# Side-chain swaps in a minibinder for a Victivallis protease

The target is a retropepsin-like aspartic protease from Victivallis, possibly a single domain of the protein.

Target sequence: MDIFAFSLAYPKQADEIATPVSIGCCSEFCEKGDQPVHQCVAIWDTGATSSMIARHVAEKLGLHAIGQVRIAGVHGAQAANVYKIDLIFGNGMRIPEVKVSEAADGGGFDVLIGMDIIRQGVFIVDGSAGGTNVYFACPAISS

Starting binder: RPRSLAAALERNGGVVEYEGGRFTLVASAEDAERMLRDLREHLRRTTNPRLRAALRRVIEQVEELLRQFRAEQ

Modelled complex:
Amino acid sequence: MDIFAFSLAYPKQADEIATPVSIGCCSEFCEKGDQPVHQCVAIWDTGATSSMIARHVAEKLGLHAIGQVRIAGVHGAQAANVYKIDLIFGNGMRIPEVKVSEAADGGGFDVLIGMDIIRQGVFIVDGSAGGTNVYFACPAISS
Amino acid sequence: RPRSLAAALERNGGVVEYEGGRFTLVASAEDAERMLRDLREHLRRTTNPRLRAALRRVIEQVEELLRQFRAEQ
Repeated sequence: MDIFAFSLAYPKQADEIATPVSIGCCSEFCEKGDQPVHQCVAIWDTGATSSMIARHVAEKLGLHAIGQVRIAGVHGAQAANVYKIDLIFGNGMRIPEVKVSEAADGGGFDVLIGMDIIRQGVFIVDGSAGGTNVYFACPAISS
Repeated sequence: RPRSLAAALERNGGVVEYEGGRFTLVASAEDAERMLRDLREHLRRTTNPRLRAALRRVIEQVEELLRQFRAEQ
């Protein structure tokens, strides 16, 4: 029933895969259920085990941490806040209650979409013809 | 002043140029038909069997989306 699909076409071989997305806070963390929809850049990264959110986005949305995880850093393991967010795409299509860990700013993304999302669908990157075509289709959740 | 991306997508039928690329969200039967045309053309020019199989799976998903949009009408 709920299938999410997009395509992305670059005229040259792309260095990264960036899509628009809006971030909402989970209704549990939003008073009155209002969501200021915050427009963001999402980077799609098959090398990331789980999705992340930049600190400045978490601060702007006033997200409350639901916990912490230990992540490896340049200077050893550090605790990172974990949040629940909604990834909101146009037409009301959304991925609710995505767990994201906080990343320090400067990584070139507002949200990083990792394998926790990507493995749920079919993700194609084809740069073989001089441009880059990206397709993603994710069927509605089957738990 | 920054434009709302959601409004831009709604205004252009799910198509927007973004970060040097053209992003197309499938949000209507017309969007699905357009994406299927592009996917089938891509499939026709592709000889790698693994890529062909992956393209067919995406086509099947978008065909199901098209059926769902048409059933709403």

All structures and changes in binding described here were computed, and none was checked by experiment.

## The pairing strand and its neighbouring helices

The first variant carried Leu5→Ile/Thr24→Ser. In the binder's first helix, Leu5 lay against target Pro20, while Thr24, in its second strand, paired backbone to backbone with target Ser7. The modelled interaction got stronger, and this variant became the reference, the design on which further swaps were made. Ile5 kept the proline contact and also reached target Gln39, and Ser24 preserved the pairing. A better fit of isoleucine could explain the gain, although neither swap was tested alone.

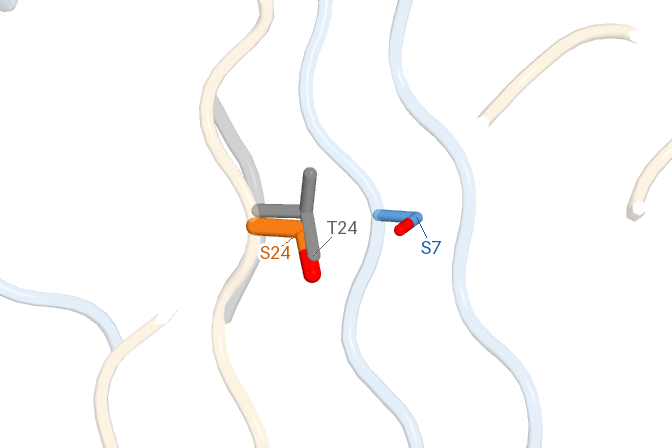
Thr24→Ser beside target Ser7, with the old side chain in gray, the new one in orange and target residues in blue. Each close-up shows one of several predicted models, with close polar atoms joined by dashes; a bond that most other predictions lack is treated as absent in the text.

Ala54→Tyr/Gln61→Phe/Phe69→Trp changed the third helix, where Ala54 touched target Ile124, Gln61 touched target Ala137, and Phe69 had no steady partner. The variant ranked far lower and was dropped. It could not be placed on the target with confidence, so its contacts are unknown. Three enlarged side chains may have been more than this helix could accommodate.

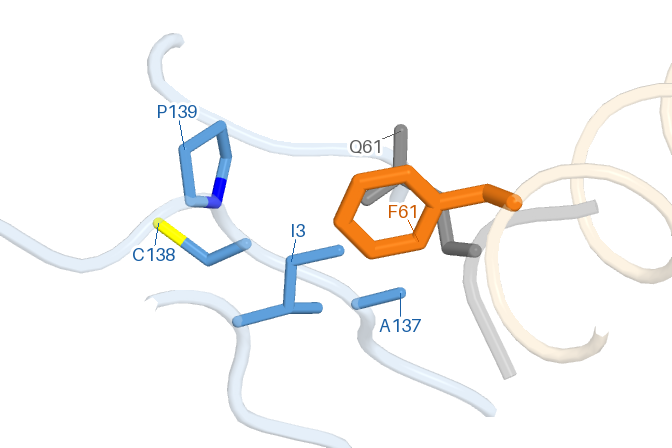
Gln61→Phe near target Ile3, Ala137, Cys138 and Pro139, with the variant laid onto the earlier design's pose.

In Ser24→Asp/Gln68→Tyr, the outgoing serine paired with target Ser7, and the glutamine, late in the third helix, rested on target Met1. The ranking hardly moved, and the reference stayed. Asp24 kept the backbone hydrogen bond, which needs no particular side chain. Tyr68 found no lasting contact, suggesting that the one with target Met1 was worth little.

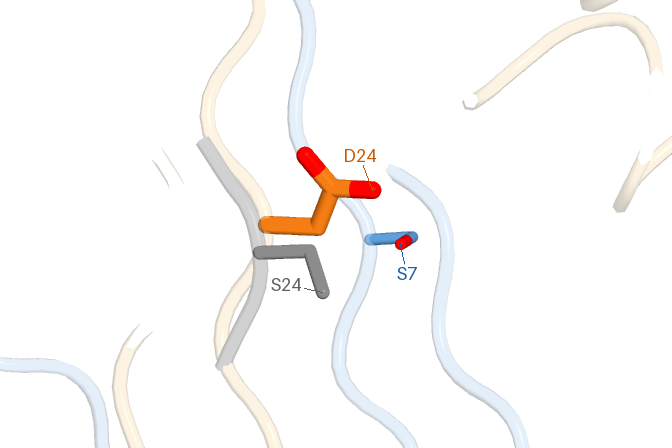
Ser24→Asp next to target Ser7.

Arg1→Gln/Phe23→His/Glu64→Leu involved three regions. Binder Arg1 grazed target Val41, Phe23 in the second strand sat among target Phe6, Leu8, Thr19 and Pro20, and Glu64 in the third helix leaned on target Ile3. The modelled interaction became much weaker, and the swaps were discarded. Gln1 had no steady contact, Leu64 still met target Ile3, and His23 lost target Phe6. Binder Gln68 also left target Met1. A smaller, more polar ring in a largely hydrophobic pocket is a plausible cause, but it was not isolated.

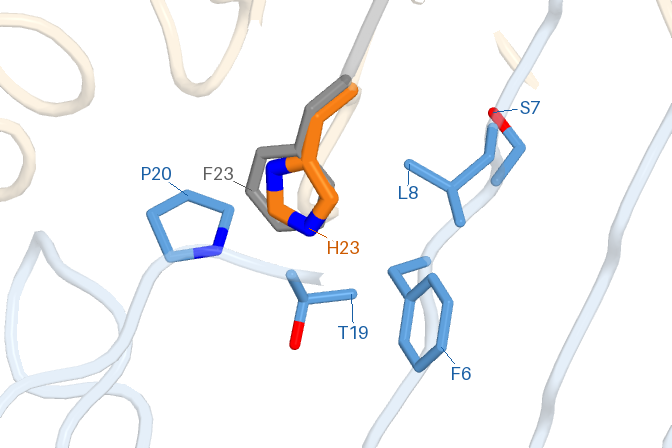
Phe23→His among target Phe6, Ser7, Leu8, Thr19 and Pro20.

Gly21→Ala added a methyl group to the second strand, where glycine had only brushed target Leu8, Ala9 and Tyr10. This variant ranked about level with the reference and was not kept. Ala21 settled against target Tyr10, while binder Glu19 lost touch with target Ala18, so small effects may have cancelled.

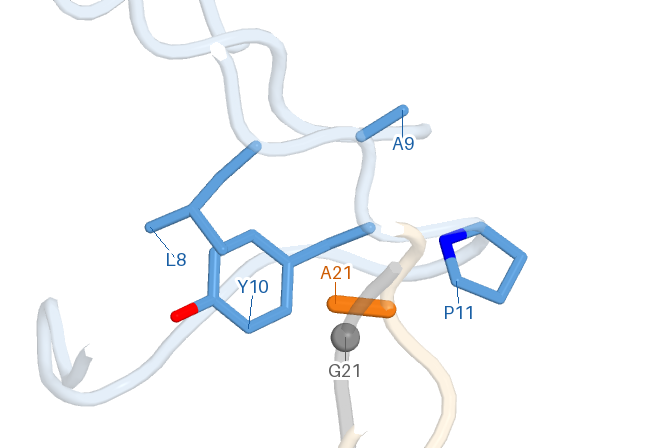
Gly21→Ala beside target Leu8, Ala9, Tyr10 and Pro11.

## The helices over the target's sheet

His42→Val/Gln68→His altered the second and third helices. His42 hydrogen-bonded to target Asp126 and Tyr135 and lay against both, as well as Asn133; Gln68 touched target Met1. The variant ranked much lower and was set aside. Val42 and His68 only skimmed the old partners, and binder Leu51, Ala54 and Leu55 lost contacts with target Asp126, Ile124 and Tyr135, respectively. Valine's side chain is short and cannot hydrogen-bond, so position 42 was the likelier culprit, especially as position 68 had already tolerated a change.

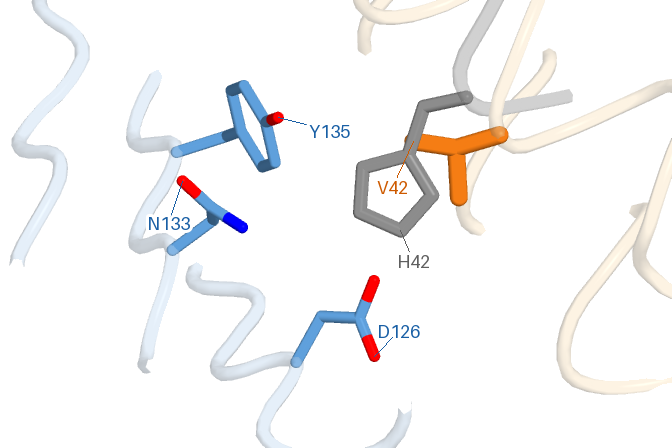
His42→Val facing target Asp126, Asn133 and Tyr135.

Next came Gly21→Ser/Leu55→Glu/Leu65→Lys. Gly21 lay at the edge of target Leu8 to Tyr10. In the third helix, Leu55 covered target Ile124 and Tyr135, and Leu65 covered target Ile3. The modelled interaction weakened sharply, leaving the reference in place. Ser21 touched target Tyr10, and Lys65 gained a salt bridge to target Asp2 and a hydrogen bond to the Ile3 backbone. Glu55, however, lost target Tyr135 and brought its negative charge close to target Asp126. Binder Tyr18 also slipped off target Ala18 and Thr19. Repulsion and poorer hydrophobic packing may have outweighed the new polar bonds.

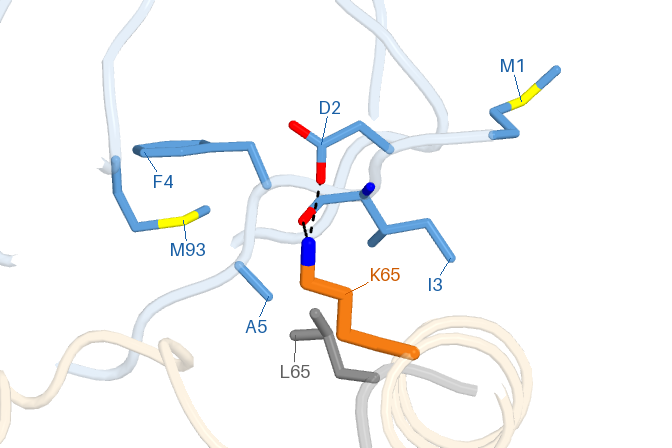
Leu65→Lys near target Met1, Asp2, Ile3, Phe4, Ala5 and Met93.

Gln61→Met changed a single residue of the third helix, one that had touched only target Ala137. The variant ranked higher and became the new reference. Met61 spread across target Ile3, Ala137, Cys138 and Pro139. Its flexible, nonpolar side chain probably suited this hydrophobic patch better than an amide did.

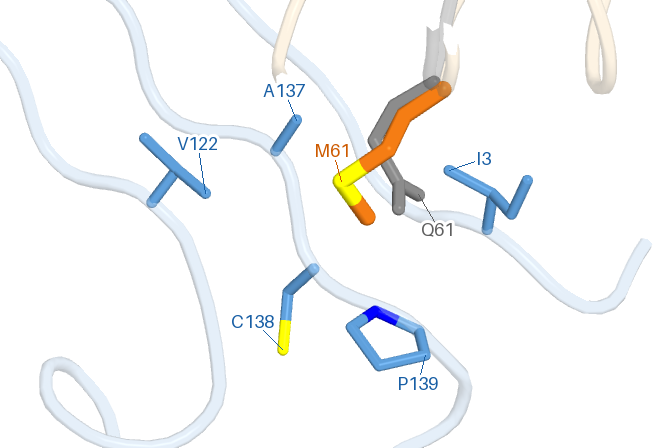
Gln61→Met among target Ile3, Val122, Ala137, Cys138 and Pro139.

## The hairpin and its surroundings

Tyr18→Trp/Gly21→Ala/Ser24→Leu spanned both binder strands. Tyr18 lay on target Ala18, Thr19, Pro20 and Val41 and hydrogen-bonded to the backbone of target Cys40. Gly21 was just within reach of target Leu8 to Tyr10, and Ser24 paired with target Ser7. The modelled interaction strengthened, and all three swaps passed into the reference. Trp18 held the same surface without the hydrogen bond, Ala21 met target Tyr10, and Leu24 stayed paired, though binder Met61 no longer reached target Ile3. Since Ala21 alone had been neutral, the broader ring of tryptophan is a reasonable but unproven explanation.

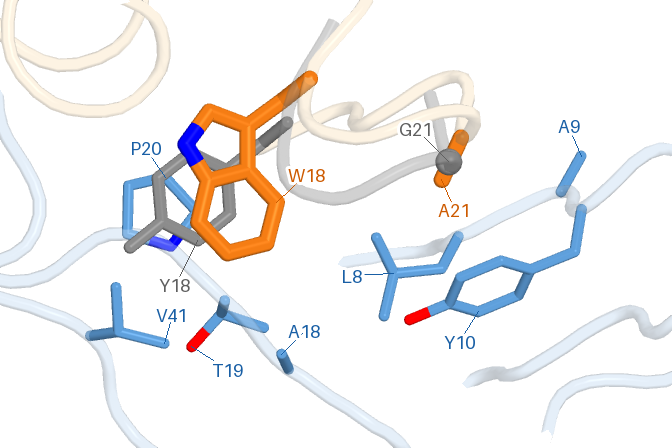
Tyr18→Trp and Gly21→Ala with target Leu8, Ala9, Tyr10, Ala18, Thr19, Pro20 and Val41.

Glu19→Val/Val26→Ser/Ala27→Arg changed the loops at either end of the second strand. Glu19 had no regular partner, Val26 both paired with and rested on target Ala5, and Ala27 touched target Asn91. This variant fell far down the ranking and was rejected. Val19 grazed target Tyr10, and Ser26 kept its contacts and added a hydrogen bond to the target Ala5 backbone. Arg27 made no steady contact, and binder Met35 lost target Tyr135. Polar replacements may have unsettled the end of the strand, though the blame could not be divided.

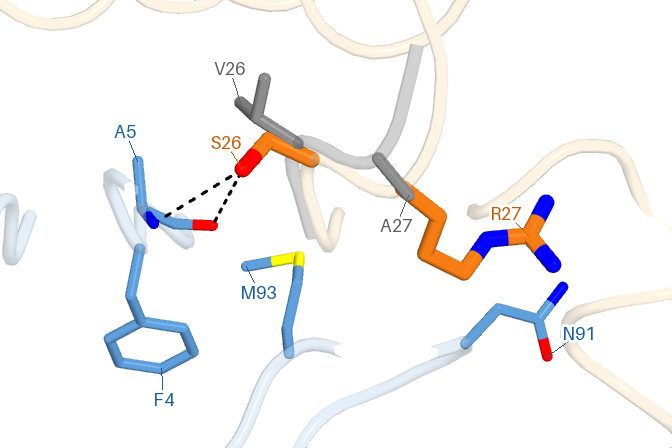
Val26→Ser and Ala27→Arg near target Phe4, Ala5, Asn91 and Met93.

With Leu24→Ser/Met35→Glu, the leucine had been paired with target Ser7, and the methionine, in the second helix, had touched target Ala5, Phe6, Ser7 and Tyr135. The modelled interaction was essentially unchanged, and the reference stood. Ser24 stayed paired, and Glu35 traded the packing for a hydrogen bond to target Ser7. That bond may have compensated, along with shifts that brought binder Ala27 to target Met93 and binder Met61 back to target Ile3.

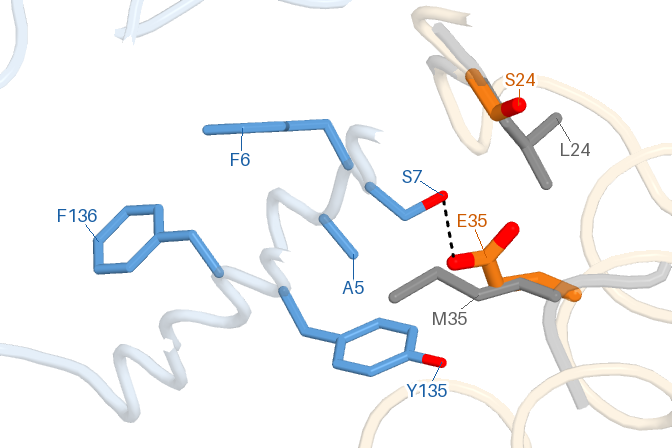
Met35→Glu and Leu24→Ser with target Ala5, Phe6, Ser7, Tyr135 and Phe136.

Ser4→Asp/Leu24→Ser combined the same strand swap with one in the first helix, where Ser4 had no persistent contact. It ranked much the same and was not adopted. Asp4 also stayed clear of the target, and Ser24 again paired with target Ser7. Leucine at binder position 24 therefore seemed dispensable.

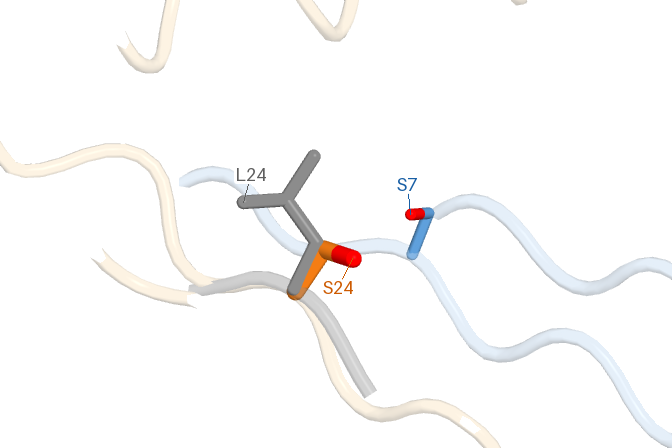
Leu24→Ser alongside target Ser7.

Arg22→Glu/Ala27→Ile replaced a strand residue paired with target Ala9 and a loop residue touching target Asn91. No clear change in rank followed, so the reference remained. Glu22 kept the backbone bond despite the reversed charge, and Ile27 only brushed target Gly90 and Asn91. Neither side chain appeared to matter much.

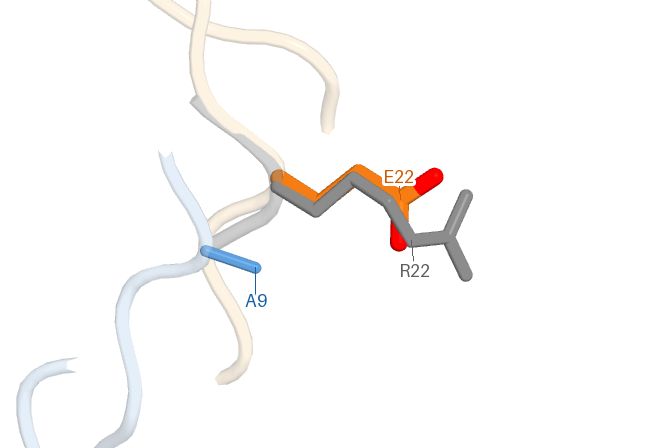
Arg22→Glu opposite target Ala9.

Gln68→Tyr was then tried alone. In this reference, Gln68 touched target Met1 and hydrogen-bonded to both the backbone and side chain of target Asp2. The modelled interaction held steady, and the swap was not retained. Tyr68 lost those bonds and barely reached target Met1. Hydrogen bonds at a chain end, where water can readily replace them, probably contributed little.

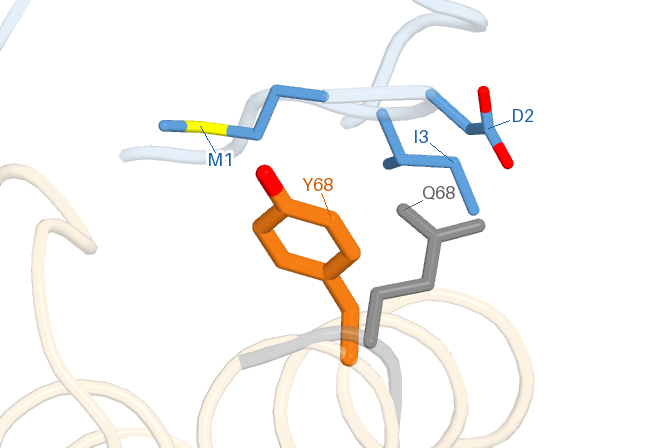
Gln68→Tyr near target Met1, Asp2 and Ile3.

Val26→Glu changed the loop residue that paired with target Ala5 and lay against it. The modelled interaction was far weaker, and valine was kept. Glu26 preserved both contacts, but binder Met35 lost target Tyr135 and binder Val58 lost target Ile124. The local contacts did not explain the drop. Nonpolar valine may have helped seat the helices, which would also fit the same Met35 loss in the Ser26 variant.

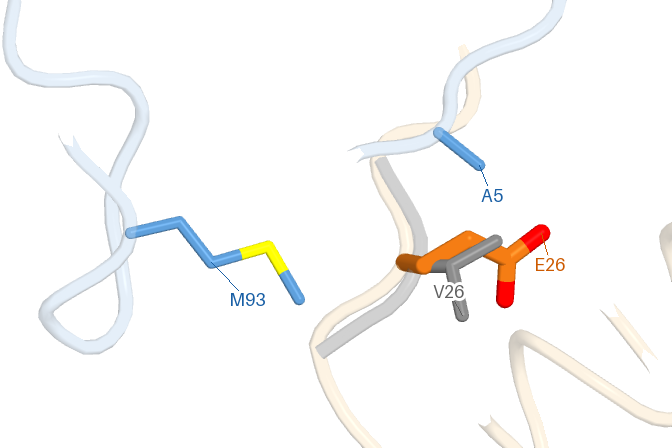
Val26→Glu beside target Ala5 and Met93.

## The rim of the interface

Leu9→Ile/Glu72→Val changed the first helix, where Leu9 touched target Val21 and Gln39, and the tip of the third, where Glu72 touched target Met1. The variant ranked on a par with the reference and was not carried forward. Ile9 instead skimmed target Phe89 and Asn91, while Val72 still met target Met1. Both positions seemed permissive.

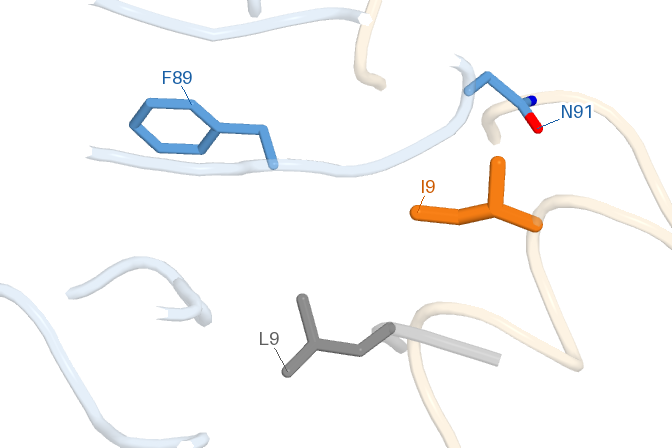
Leu9→Ile near target Phe89 and Asn91, with the old binder laid onto the new pose.

Leu9→Ala shortened the same side chain that had reached target Val21 and Gln39. The ranking was again about even, and the reference was unchanged. Ala9 had no stable contact, implying that the leucine's packing added little.

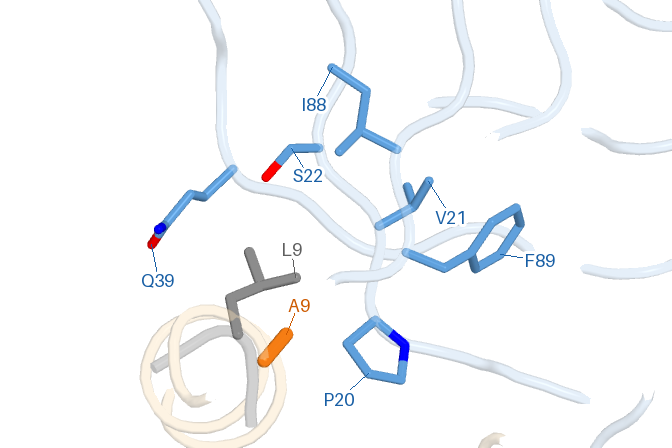
Leu9→Ala near target Pro20, Val21, Ser22, Gln39, Ile88 and Phe89.

Arg22→Thr/Gln68→Arg replaced the strand partner of target Ala9 and the glutamine engaging target Met1 and Asp2. The modelled interaction neither strengthened nor weakened appreciably, and the reference was retained. Thr22 stayed paired, and Arg68 lay against target Met1 and hydrogen-bonded to its backbone, consistent with the tolerance already seen at both positions.

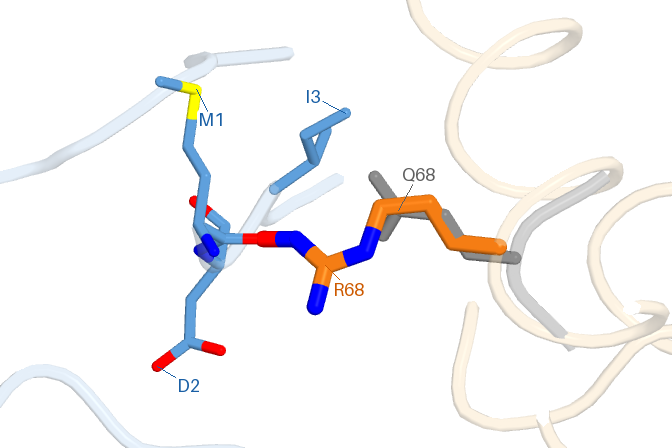
Gln68→Arg beside target Met1, Asp2 and Ile3.

## What the target favours

The best design overall was the reference established by Tyr18→Trp/Gly21→Ala/Ser24→Leu. It differed from the start by Leu5→Ile/Tyr18→Trp/Gly21→Ala/Thr24→Leu/Gln61→Met, ranked far higher, and had a confidently predicted interface.

Final binder: RPRSIAAALERNGGVVEWEGARFLLVASAEDAERMLRDLREHLRRTTNPRLRAALRRVIEMVEELLRQFRAEQ

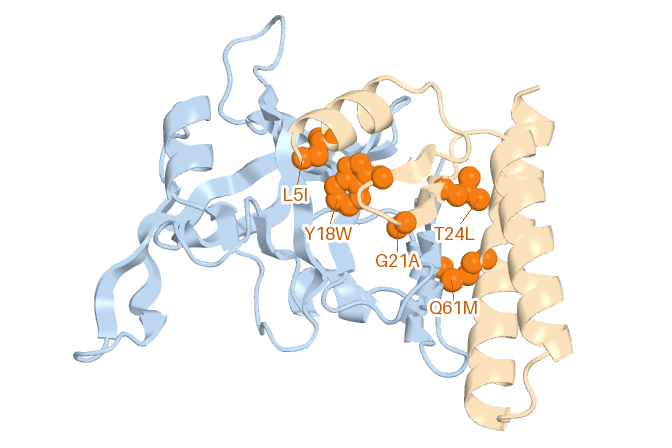
The final complex, with the target in pale blue, the binder in pale orange and side chains that differ from the start as orange spheres.

The predictions favoured a binder strand pairing with target Ala5, Ser7 and Ala9 through positions 26, 24 and 22. Side chains could vary at 22 and 24, but valine was preferred at 26. Hydrophobic residues flanked this pairing in the best design: Ile5, Trp18 and Phe23 around target Pro20, and Leu25, never varied, against target Phe4 and Phe89.

On the helices, the predictions favoured flexible, nonpolar Met61 by target Ala137 to Pro139. Combined swaps also pointed, less directly, to hydrogen-bonding His42 at target Asp126 and Tyr135, and to nonpolar Leu55 over target Ile124 and Tyr135. Binder positions 4, 9, 21, 35, 68 and 72 each tolerated a change without clear benefit.

The clearest thing to avoid was glutamate at binder position 26. The models also argued, through combined swaps only, against an acid at 55 near target Asp126, a polar ring at 23, valine at 42, and several bulky aromatics added to the third helix at once.